The target is a bacterial DUF4406 domain-containing protein.

Target sequence: MKIYISIPISGRPLHEAKYQTEVIKAKLEHHGHECITPFDVCPAPDMPYAYYMGRDIEALLADDIHAVVFGIGFEDSKGCQLEHAAATIYGKHIIYQSCFYMLNFDTLTVK

Starting minibinder sequence: MKKYIKEARKILKKKGKDDRISDEELERLFYLLLLAPGEISSPTDEEIKEVAEIVIEAWIKVENQ

A model of the two together, with the target as the first chain:
């Protein structure tokens, strides 16, 4: 399945956001899923926040995105809060990193 | 957590990188994947190895950027 990964980026060290993204991605790819990350969507530096946010929402809402995974800490991130609202409104399957321990990673459903 | 760190150290030694990351930093990476309230499962040795491999793979990717 094709999965968008939503994790907090602003207000934390960039390498920590990249580590979180890569561990989530590696776990999902191990089970045969394809992942889209905010770092894949717009790798260009020095763009305004609204530009990145707009590109990220466009990517998340694409027709081929089956599910969205929200990383631990997303509740306190304005960008993740917006992505969560978009995913909810448009009926994307929502997965939380905090619930990975009970997730069937092949079906992306709670065991 | 000690089993996860021990397995990660085996992988790092094979890659020649055992001195490149502290136990504190490794714990942080494992928490980024495993931090979930109420995790109860008793992981098998193979599950611990899989998780350690995922964490080290992610760390190497970020360090190479």
């Amino acid at each position: 399945m094709k999965i968008y990964i939503s994790i907090p980026i602003s207000g934390r060290p960039l390498h920590e956001a990249k580590y979180q993204t890569e561990v989530i991605k590696a776990k999902l790819e191990h089970h045969g899923h394809e992942c889209i990350t905010p770092f894949d969507v717009c790798p260009a530096p020095d763009m305004p926040y609204a530009y990145y946010m707009g590109r990220d929402i466009e990517a998340l809402l694409a027709d081929d995105i089956h599910a969205v995974v929200f990383g631990i800490g997303f509740e306190d991130s304005k960008g993740c809060q917006l992505e969560h609202a978009a995913a909810t409104i448009y009926g994307k399957h929502i997965i939380y990193q905090s619930c990975f321990y009970m997730l069937n990673f092949d079906t992306l459903t709670v065991k | 957590m000690k089993k996860y760190i021990k397995e990660a150290r085996k992988i790092l030694k094979k890659k020649g990188k055992d001195d490149r990351i502290s136990d504190e930093e490794l714990e942080r990476l494992f928490y980024l994947l495993l931090l979930a309230p109420g995790e109860i499962s008793s992981p098998t040795d193979e599950e611990i190895k899989e998780v350690a491999e995922i964490v080290i793979e992610a760390w190497i990717k970020v360090e190479n950027q």

All structures and binding effects here are computed predictions, and experiments might show otherwise.

## Variant 1

The starting binder received G38L+E39S+V62W. Its loop residues G38 and E39 had grazed target Y101, while V62, on helix 3, had packed against target H15, K18, Y19 and E22. The variant underperformed in silico. No reliable binding pose emerged, perhaps because tryptophan crowded the valine's site, although the loop mutations may have contributed.

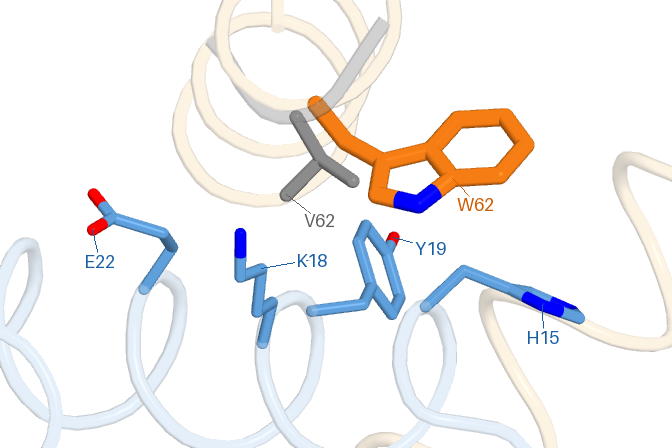
V62W beside target H15, K18, Y19 and E22, with the old side chain gray, the new one orange and target residues blue. In every panel, a dashed line is a polar contact in that particular model; a bond that most other predictions lack is treated as absent in the text.

## Variant 2

V51D replaced a helix 3 valine that had no lasting target contact. The result was a large predicted gain, and this variant became the parent sequence. D51 formed a salt bridge with target K27, suggesting that pairing this lysine with another carboxylate drove the improvement. Binder L33, I40 and E50 also gained contacts with target K27, Y101 and H31, respectively.

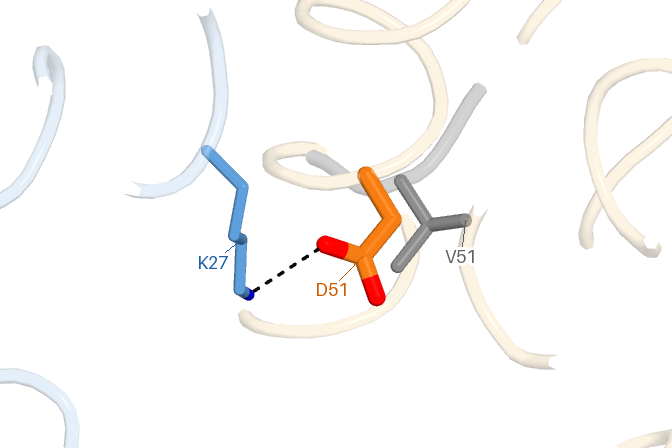
V51D beside target K27.

## Variant 3

E50S+K61H+V62W altered helix 3. E50 had engaged target K27, H30 and H31, K61 had brushed target E22 and E29, and V62 had rested against target K18, Y19 and E22. A large predicted loss followed, with no dependable pose. Removing the carboxylate and adding a bulky ring were both plausible causes.

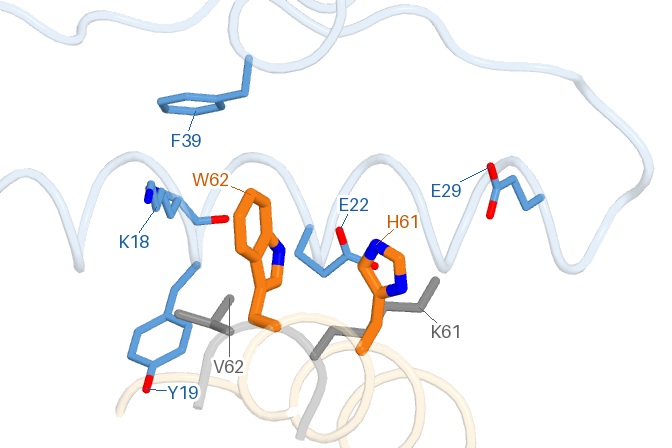
V62W+K61H near target K18, Y19, E22 and E29.

## Variant 4

Before L33N+D51V+I54F, helix 2 residue L33 had lain against target V23 and K27, D51 had paired with that lysine, and I54 had touched target A26, K27 and H30. The combination gave a predicted loss. The binder shifted, and although N33 hydrogen-bonded to target K27 and F54 packed against it, both salt bridges to the lysine disappeared, which probably outweighed the new contacts.

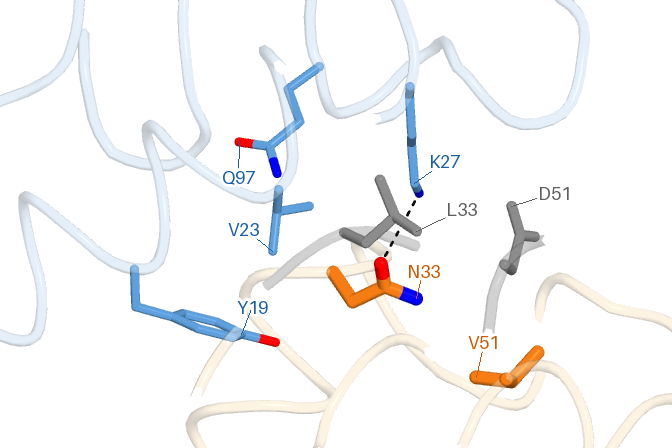
L33N+D51V with target Y19, V23, K27 and Q97.

## Variant 5

E50Q+W59I+V62Y changed the glutamate paired with target K27 and two helix 3 residues lying against target Y19. This variant underperformed badly in silico and could not be placed reliably on the target. As in variant 3, the lost charge at binder position 50 or the aromatic ring at 62 may have been responsible.

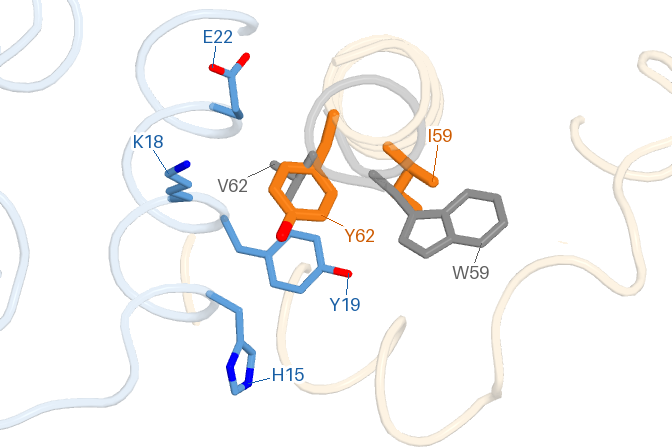
W59I+V62Y near target H15, K18, Y19 and E22.

## Variant 6

L35G+I54V shortened two side chains. Loop residue L35 had contacted target I72 and S98, and I54 had contacted target A26, K27 and H30. A predicted gain made this the new parent sequence. G35 only skimmed target I72, while V54 settled against target V23, A26 and K27, and binder E50 added packing with target H31. Valine may have seated helix 3 better, but neither mutation was tested alone.

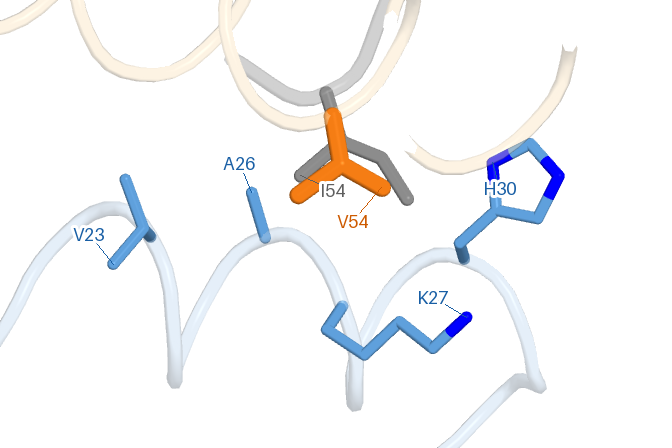
I54V among target V23, A26, K27 and H30.

## Variant 7

Next came R28K+S41L+E50H. R28 and E50 had formed salt bridges with target E16 and K27, respectively, and loop residue S41 had grazed target Y101. The predicted loss was large. K28 and L41 made no lasting contacts, while H50 hydrogen-bonded to target K27 but lost target H31. Giving up two salt bridges was the likely cost.

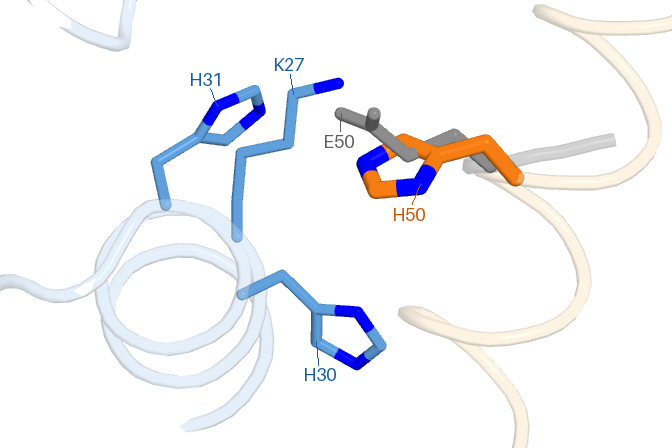
E50H beside target K27, H30 and H31.

## Variant 8

In L29I+A36S+K61N, the original L29 had packed against target Y19, A36 had lacked a steady partner, and K61 had formed a salt bridge with target E29. Predicted binding was essentially unchanged, so the parent sequence was kept. I29 preserved the tyrosine contact, S36 stayed free, and a hydrogen bond from N61 to target E22 may have offset the lost bridge.

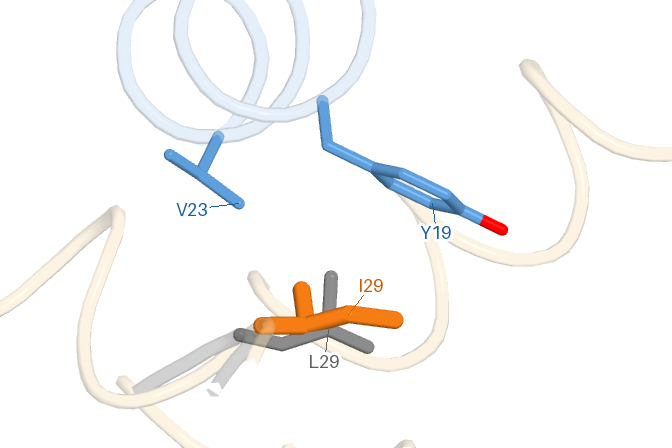
L29I near target Y19 and V23.

## Variant 9

L32K+V62I+Q65N replaced a helix 2 leucine touching target Y19 and Q20, a valine touching target Y19 and E22, and a loosely engaged terminal glutamine. The variant underperformed in silico. I62 kept its packing and N65 made no steady contact. K32 paired with target E16 but also approached target R12, whose positive charge may have cancelled the benefit.

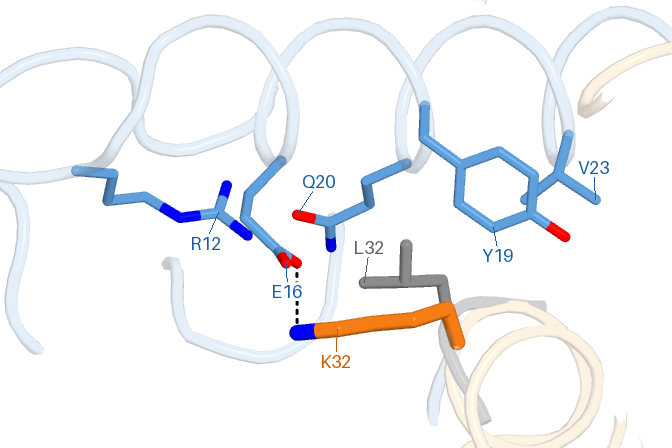
L32K among target R12, E16, Y19, Q20 and V23.

## Variant 10

E50D shortened the binder glutamate that had reached target K27, H30 and H31. This alone produced a predicted loss. D50 retained only the packing with target H30. Because aspartate has the same charge but one fewer methylene group, reach appeared to matter here.

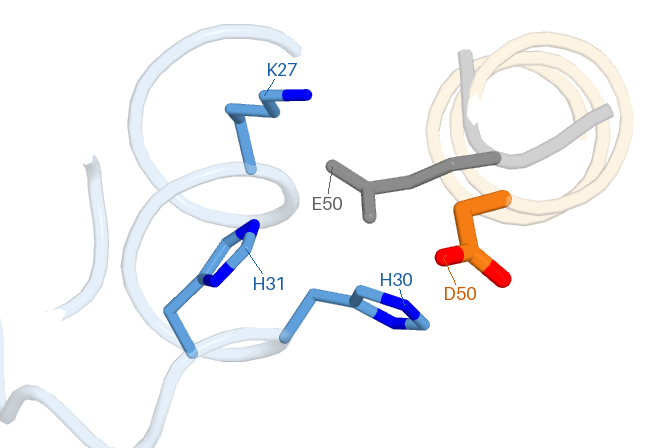
E50D beside target K27, H30 and H31.

## Variant 11

Before L33Y+E63V, L33 had packed against target V23 and K27 and made a backbone hydrogen bond with target Q97, while E63 had hydrogen-bonded to target Y19. A large predicted loss resulted. Y33 kept the packing, but both hydrogen bonds vanished, as did the bridge from binder E50 to target K27. The larger ring may have disturbed this region.

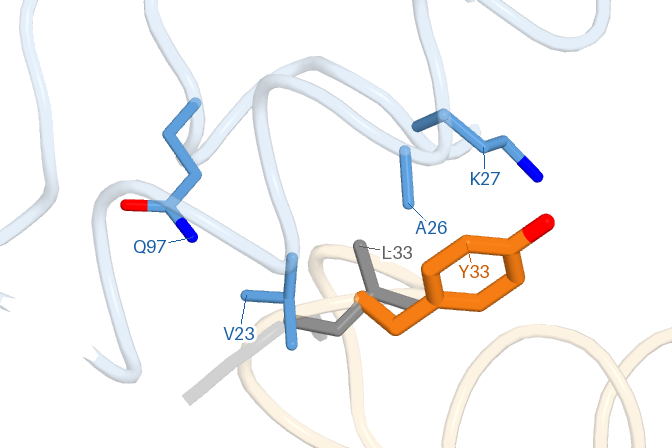
L33Y with target V23, A26, K27 and Q97.

## Variant 12

L33M changed only the leucine lying against target V23 and K27. In silico, it underperformed by a wide margin. M33 retained target V23 and Q97 but no longer packed against the lysine. Since methionine is also hydrophobic, leucine's branched shape probably mattered.

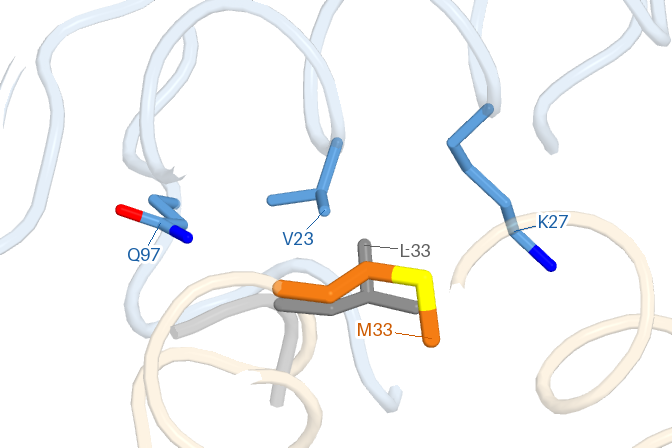
L33M near target V23, K27 and Q97.

## Variant 13

L33K+E63D replaced the same leucine and shortened the glutamate bonded to target Y19. The pair brought a large predicted loss. K33 still lay against target V23 and K27, but this put two positive charges close together, and D63 lost the tyrosine. Repulsion and the missing hydrogen bond could both have contributed.

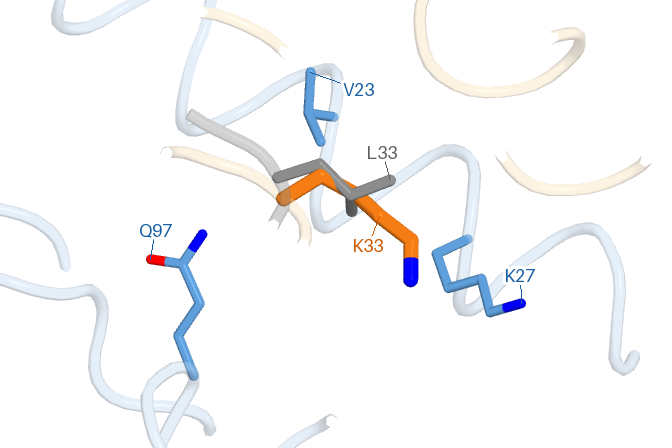
L33K near target V23, K27 and Q97.

## Variant 14

E53A+A58Y altered helix 3, where E53 had brushed target H30 and A58 had sat against target E22 and V23. The predicted loss was severe, and no reliable pose was found. A site that fitted alanine's methyl group probably had no room for tyrosine, although A58Y was not tested alone.

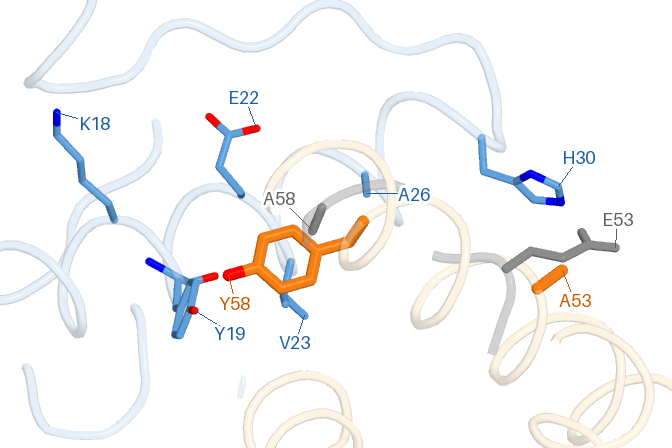
E53A+A58Y facing target Y19, E22, V23, A26 and H30.

## Variant 15

L34A+E50D+E53K changed the glutamate spanning target K27, H30 and H31, along with two residues that had little or no target contact. The variant underperformed in silico. A34 grazed target Q97, K53 had no steady partner, and D50 engaged only target H30, again suggesting insufficient reach.

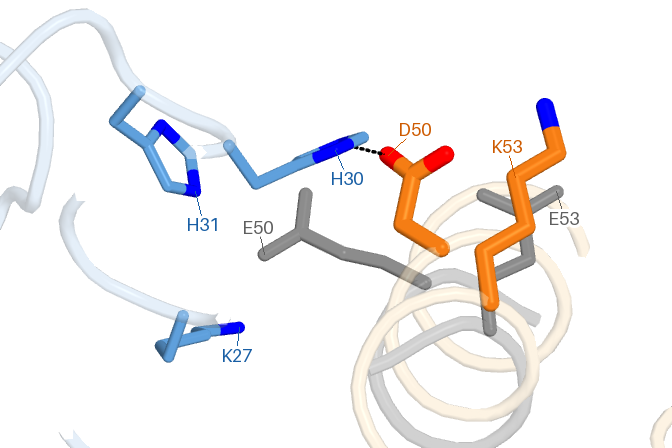
E50D+E53K beside target K27, H30 and H31.

## Variant 16

Before L34E+S41V+V62D, L34 had lacked a steady partner, S41 had skimmed target Y101, and V62 had packed against target Y19 and E22. The outcome was a large predicted loss. V41 packed against target Y101 and D62 hydrogen-bonded to target H15, but binder W59 and E63 lost target Y19. A carboxylate at position 62 may have been poorly suited to the neighborhood of target E22.

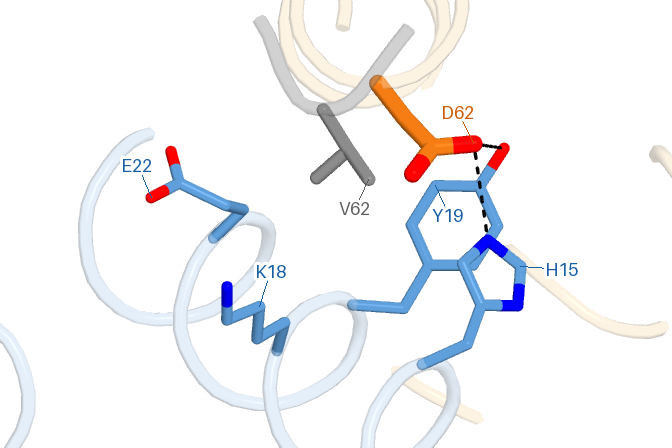
V62D among target H15, K18, Y19 and E22.

## Variant 17

K61N alone replaced the binder lysine paired with target E29. It was about neutral in silico and was not carried forward. N61 again hydrogen-bonded to target E22, apparently exchanging one polar contact for another of similar value.

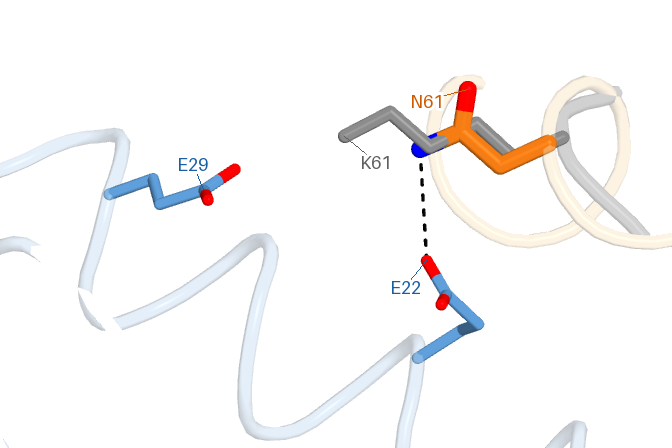
K61N with target E22 and E29.

## Variant 18

Y4H+L29I+W59F changed a helix 1 tyrosine with no steady target contact and two residues resting on target Y19. The variant outperformed the parent sequence in silico and replaced it. I29 and F59 both kept the tyrosine packing, and H4 stayed unengaged, so the contacts offered no clear explanation. L29I had appeared in a neutral variant, but none of the three mutations was isolated.

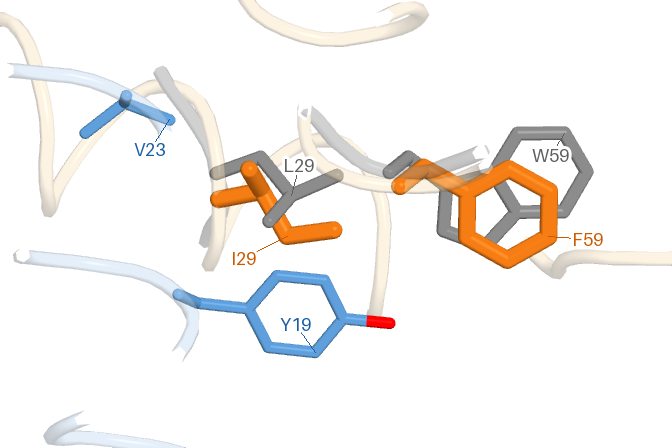
L29I+W59F near target Y19 and V23.

## Variant 19

I29L+E50D restored leucine against target Y19 and shortened the glutamate contacting target K27, H30 and H31. A predicted loss followed. L29 kept the tyrosine contact, and this time D50 held the salt bridge and hydrogen-bonded to both histidines. It no longer packed against them, however, suggesting that glutamate's extra length supplied useful packing as well as reach.

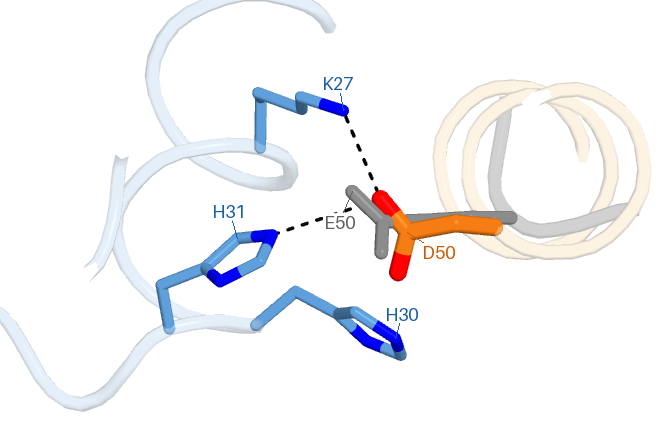
E50D with target K27, H30 and H31.

## The final design

Variant 18 was the best overall, a large predicted gain over the start. It carried Y4H+L29I+L35G+V51D+I54V+W59F.

Final sequence: MKKHIKEARKILKKKGKDDRISDEELERIFYLLLGAPGEISSPTDEEIKEDAEVVIEAFIKVENQ

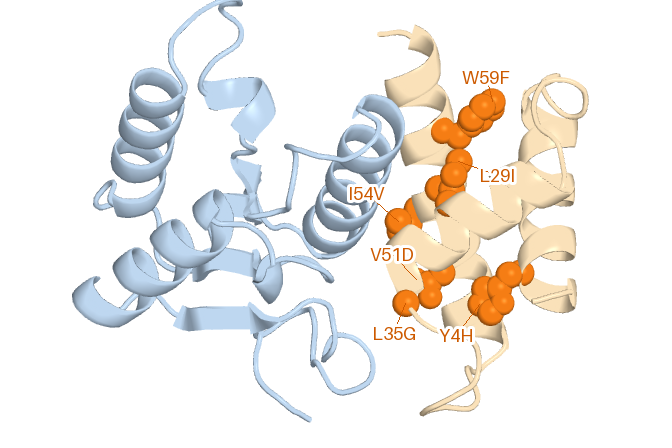
The final complex, with the target pale blue, the binder pale orange and side chains that differ from the start as orange spheres.

The predictions favor a binder that surrounds target K27 with aspartate at position 51, glutamate at 50 and leucine at 33. Single mutations support all three choices: the acids pair with the lysine's charge, the glutamate also packs against target H30 and H31, and the leucine fits against the lysine and target V23.

Evidence elsewhere comes mostly from combined mutations. It favors compact binder residues V54, A58 and V62 along the target helix, hydrophobic side chains at 29 and 59 against target Y19, leucine at 32, and R28 opposite target E16. Binder position 61 accepts lysine or asparagine. The predictions disfavor shortening or neutralizing binder E50, replacing L33, adding positive charge at 32, placing an acid at 62, or introducing large aromatic rings at 58 or 62.